Engineer: Which surface does this 65-residue minibinder cover on FlgC, the flagellar basal-body rod protein of Buchnera aphidicola subsp. Baizongia pistaciae?

The target is: MSLFNIFNISGSALETQSKKMDVHAKNLANSDSYIYKNGTLYPYVARIPMLQFDPISENNVGGVKMHTVAGDTSSLKSIYNPNSPIADSNGYSKVSNVDIMSETINAITASKNYQTNLEILNTTKNMIMKTLTIGQ

The starting binder is: SNEEIMEILESEHAEIESNLNSIGQLLDEPGISPEHKKQLEKTYDEQYESAIKVEKLMEEVEKSQ

Analyst: Its two helices cover a mostly helical surface, with a hydrophobic patch around target I6, I120 and M127 and a polar region around K20, T109 and N113. All structures and binding effects here are computed, not measured. Each variant is built on and compared with the baseline, the best design so far.

Engineer: What are S22N and Q39R likely to do to binding?

Analyst: Likely little, so the baseline stays. In helix 1, binder N22 keeps serine's contact with target I120 and adds I6. In helix 2, R39 replaces a hydrogen bond to target E119 with a salt bridge. Binder E15 loses its bridge to target K20, which may offset the gains.

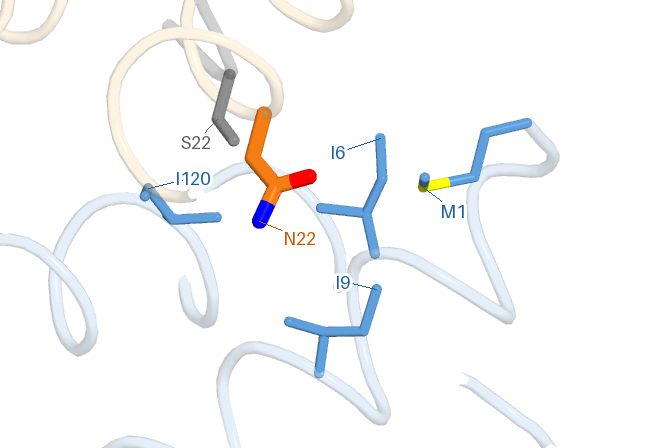
S22N near target I6 and I120, with the old side chain gray, the new one orange and target residues blue. The close-ups each come from a single predicted structure, whose polar contacts are dashed; the discussion ignores those that don't recur across predictions.

Engineer: Can you tell me whether E12I with H36N damages the interface?

Analyst: Yes, binding likely suffers. In the baseline, binder E12 lies against target T109, and binder H36 against target T123 and N126. The variant cannot be placed reliably, so its contacts offer no explanation.

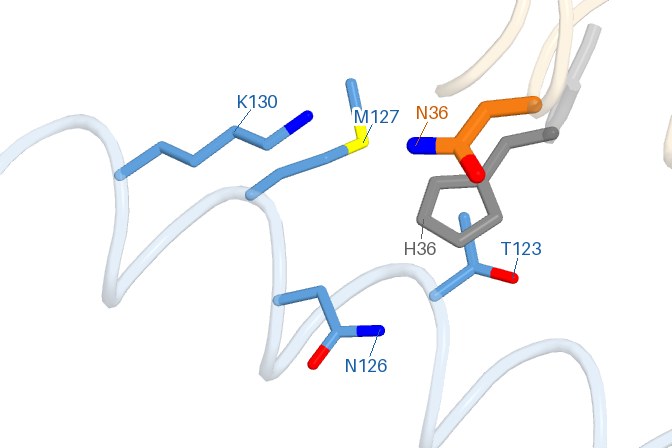
H36N near target T123 and N126.

Engineer: Do S22L and S50F do anything to binding at all?

Analyst: Yes, they strengthen predicted binding, and both enter the baseline. Binder S22 meets only target I120, whereas leucine also reaches I6 and I9. In helix 2, F50 trades serine's hydrogen bond to target K112 for packing against T109 and K112. Both plausibly bury more nonpolar surface, though their contributions cannot be separated.

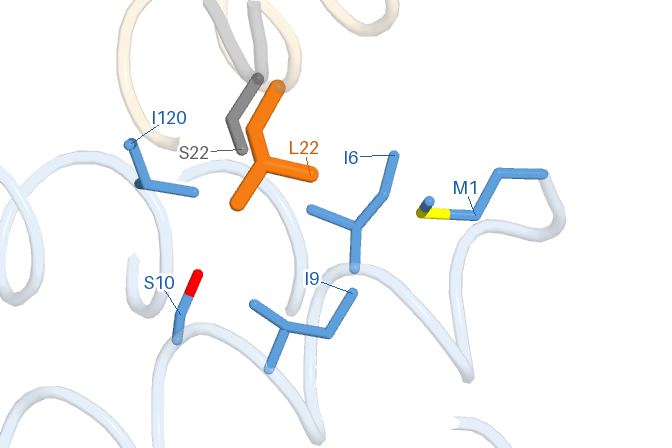
S22L among target I6, I9 and I120.

Engineer: Does binding rise after S11Q and Q39R?

Analyst: No, it is predicted to stay flat, and neither is kept. Binder R39 turns simple contact with target E119 into a salt bridge, but Q11 only grazes target K20, to which serine makes a hydrogen bond. The effects may cancel.

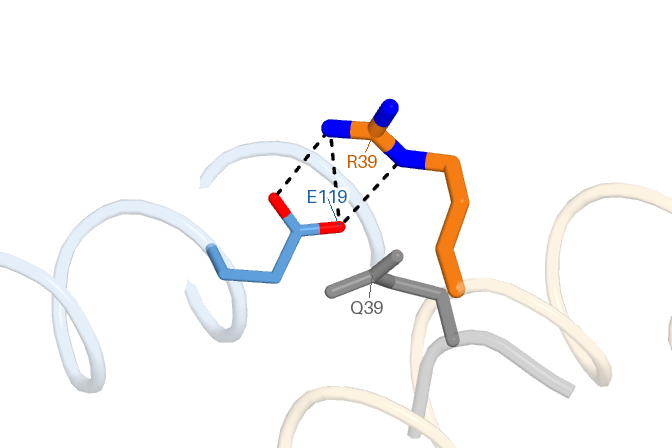
Q39R beside target E119.

Engineer: Do I8S and E12L render the binder less effective?

Analyst: Yes, less effective in the prediction. Binder S8 loses isoleucine's contact with target N106. Binder L12 still touches target T109, but gives up glutamate's salt bridge to K20 and hydrogen bonds to Q17 and N113. Binder E15 takes over those partners, apparently without making up for the losses.

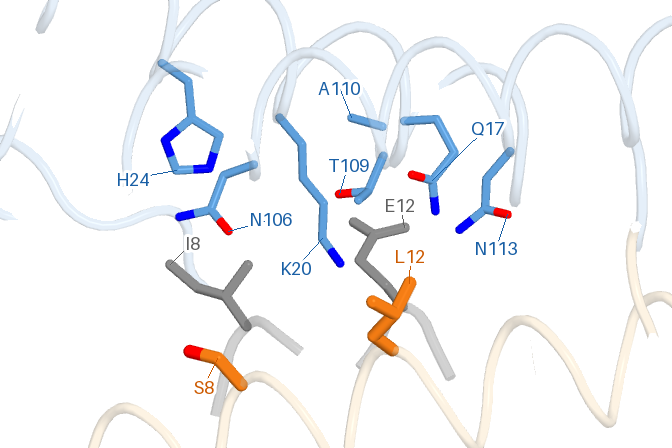
E12L and I8S near target Q17, K20, N106, T109 and N113.

Engineer: Is the binder worse than the baseline after I16L and H36D?

Analyst: No, it is expected to bind about the same, so the baseline stands. Binder L16 sits more fully against target N113 than isoleucine does. Binder D36 keeps target T123, loses N126 and forms a salt bridge with K130, which may compensate for removing the histidine ring.

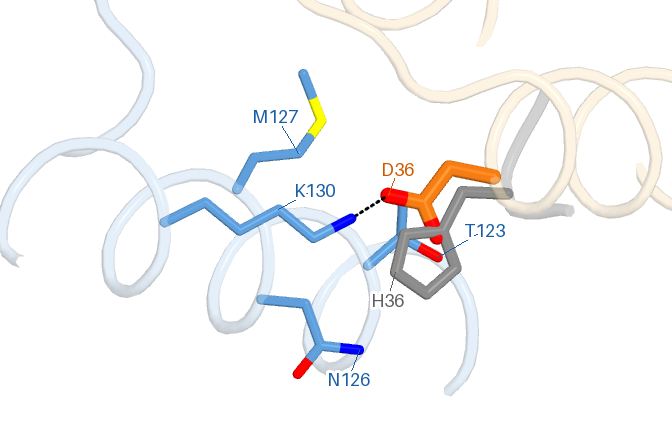
H36D near target T123, N126 and K130.

Engineer: What are I23M and Q39R likely to do to binding?

Analyst: Likely enhance it, and both are carried forward. The flexible binder M23 spans target T116 and I120, where isoleucine reaches only I120. Binder R39 keeps its packing against target E119 and adds the salt bridge. Earlier pairs containing Q39R are neutral, which hints at methionine, but no variant isolates it.

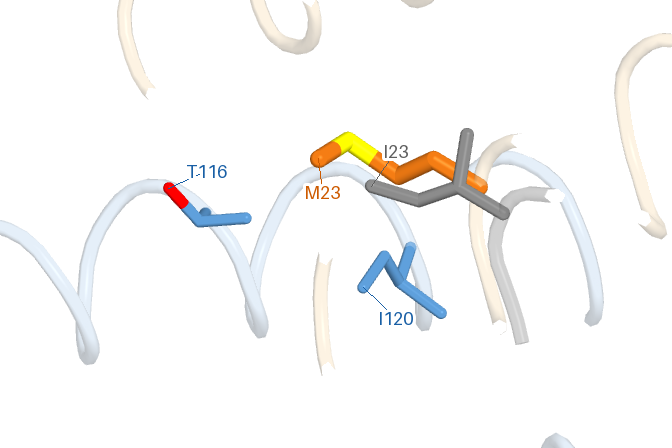
I23M beside target T116 and I120.

Engineer: Can you tell me whether H36L with F50S damages the interface?

Analyst: Yes, predicted binding suffers greatly. In the baseline, binder H36 rests on target T123 and N126, while binder F50 covers target I108, T109 and K112. Removing both rings may loosen helix 2, but the new arrangement is too uncertain to confirm that.

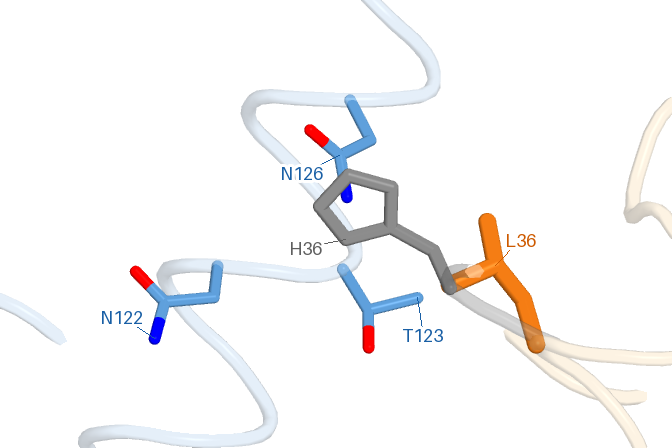
H36L near target N122, T123 and N126.

Engineer: Do E12L and K53A affect binding at all?

Analyst: Yes, they weaken predicted binding. Binder position 53 has no stable contact either way. Binder L12 lies against target I105 and T109, but loses the bridge to K20 and hydrogen bonds to T109 and N113. Nonpolar contact seems a poor substitute for the carboxylate here.

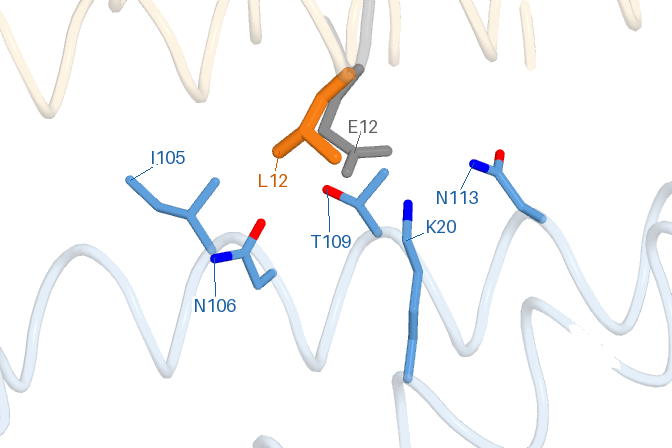
E12L near target K20, I105, T109 and N113.

Engineer: Does binding rise after S1K and L26I?

Analyst: No, it is predicted to fall. At the binder's N-terminus, K1 loses serine's faint contact with target D99. Binder I26 keeps leucine's contacts with target I6 and I120 but exchanges T123 for T124. Branching nearer the backbone may fit less well, though the contacts explain little.

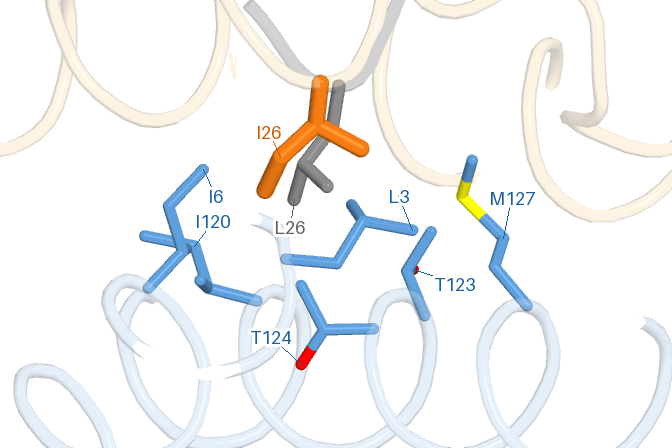
L26I among target I6, I120, T123 and T124.

Engineer: Do N19Y and L57V make the binder less effective?

Analyst: Yes, computed binding is weaker. Binder Y19 retains asparagine's hydrogen bond to target N117 and adds one to Q17, but leaves I120. The shorter binder V57 loses target I105 and only brushes M101. Binder I8 also loses target S102 and N106, so the bulky ring may shift helix 1, but either mutation could be responsible.

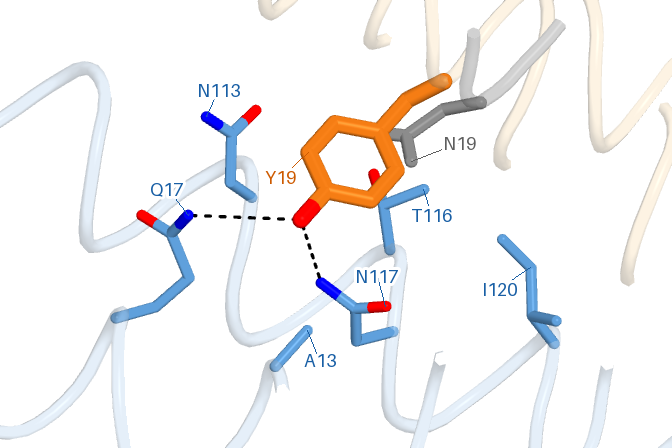
N19Y near target Q17, N113, N117 and I120.

Engineer: Is the binder worse than the baseline after S1Y and E12N?

Analyst: Yes, it is expected to bind worse. Binder Y1 finds no lasting partner, where serine skims target D99. Binder N12 makes a hydrogen bond to target N106 and still touches T109, but gives up K20 and N113. Polarity alone seems insufficient without glutamate's reach and charge.

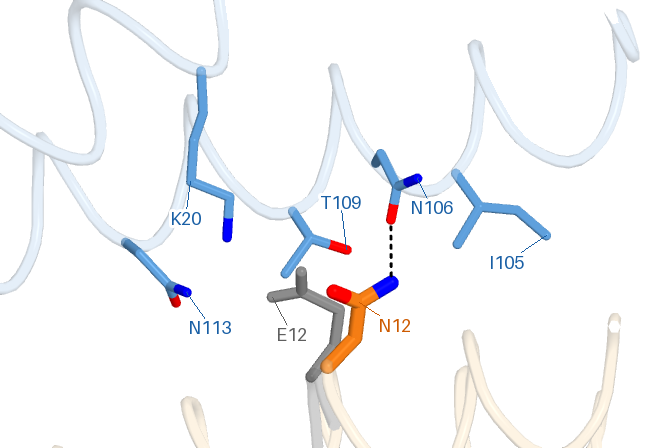
E12N near target K20, N106, T109 and N113.

Engineer: What are L26I and H36L likely to do to binding?

Analyst: Likely diminish it. Binder I26 again trades target T123 for T124, and binder L36 keeps target N126 but also leaves T123. Uncovering that threonine may matter, although neither mutation is tested alone.

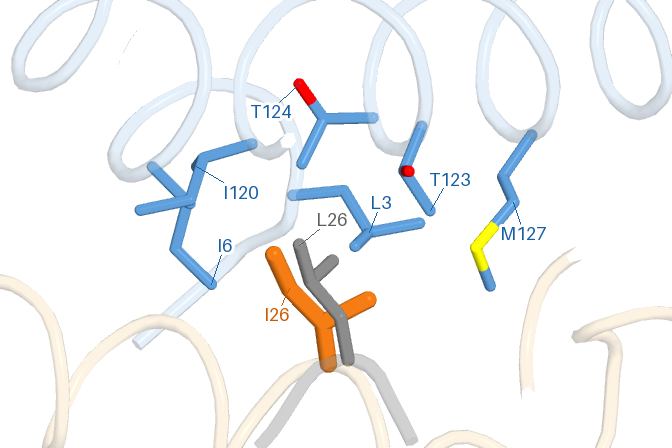
L26I beside target I6, I120, T123 and T124.

Engineer: Can you tell me whether Q47S with F50T damages the interface?

Analyst: Yes, binding likely suffers. Binder Q47 makes hydrogen bonds to target N113 and T116, whereas serine hardly reaches T116. Binder T50 loses the ring's packing on target I108, T109 and K112. Both replacements look too short to span the gap from helix 2.

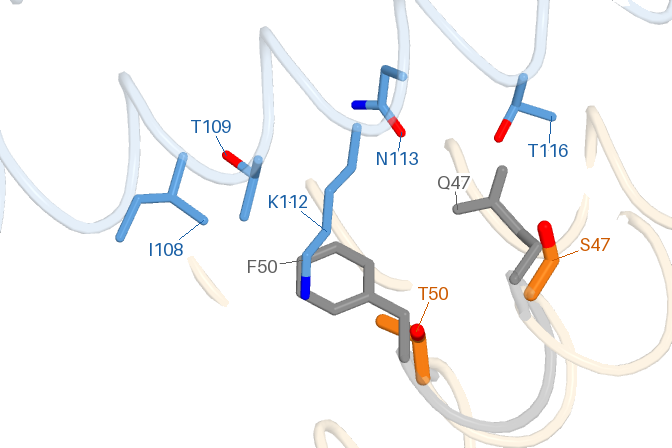
Q47S and F50T facing target I108, T109, K112, N113 and T116.

Engineer: Do I5T and L57K do anything to binding?

Analyst: Yes, they slightly strengthen it in the prediction, and both join the baseline. Binder I5 and L57 touch target M101 and I105 respectively, while neither replacement holds a contact. Binder S11 gains a hydrogen bond to target K20, but other contacts disappear, leaving the small gain without a clear explanation.

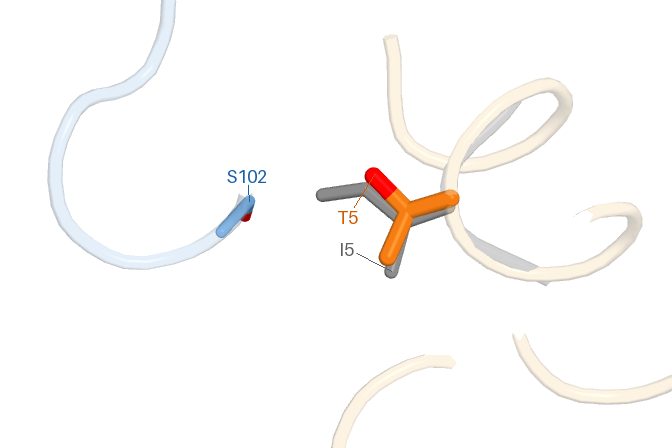
I5T near target S102, with the old binder overlaid on the new pose.

Engineer: Does binding rise after N19R and Q25R?

Analyst: No, modelled binding stays level, and the baseline is unchanged. Binder R19 keeps target T116 and I120 while moving its hydrogen bond from N117 to N113. Binder R25 settles against target M1, which glutamine only brushes. Binder Q47 loses its hydrogen bond to target N113, so this may be an even exchange.

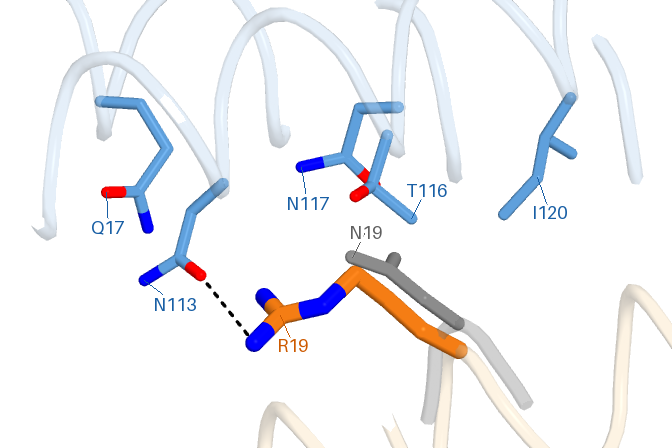
N19R near target N113, T116, N117 and I120.

Engineer: Do I8F and H36L render the binder less effective?

Analyst: Yes, far less effective by prediction. Binder F8 lies against target H24 and N106, where isoleucine scarcely meets N106. Binder L36, however, loses target T123 and only skims N126 and M127. Every variant containing H36L fares worse, which casts suspicion on leucine without clearing F8.

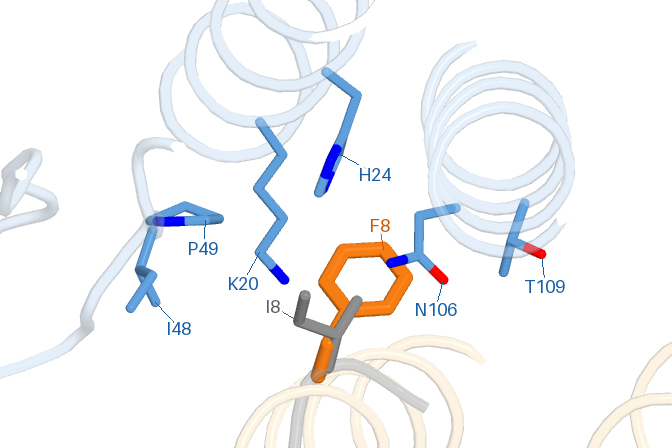
I8F near target H24 and N106.

Engineer: Which design is best overall?

Analyst: The one carrying I5T, S22L, I23M, Q39R, S50F and L57K. Its predicted binding is far better than the starting design's, with moderate confidence in the interface.

Its sequence is: SNEETMEILESEHAEIESNLNLMGQLLDEPGISPEHKKRLEKTYDEQYEFAIKVEKKMEEVEKSQ

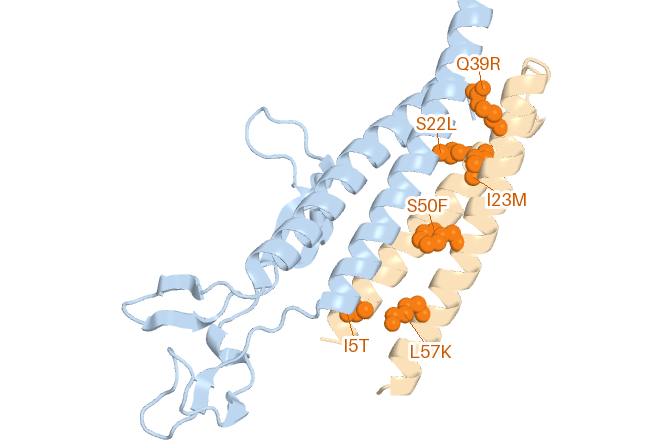
The final complex, with the target pale blue, the binder pale orange and side chains that differ from the start as orange spheres.

Engineer: What does this target want from a binder?

Analyst: The predictions favor hydrophobic binder residues L22, M23 and L26 over the patch around target I6 and I120, and a large nonpolar side chain such as F50 against target T109 and K112. The polar surface calls for matching partners: binder E12 for target K20 and N113, binder N19 for target N117, and binder Q47 for target N113 and T116. Binder R39 complements target E119, though its separate benefit is unproven. Binder H36 suits target T123 and N126, and aspartate there appears tolerable, as does arginine at 19.

Because the mutations come in pairs, the warnings are inferences. The predictions favor avoiding uncharged replacements at binder position 12, leucine at 36, isoleucine at 26, small side chains at 47 and 50, and possibly tyrosine at 19.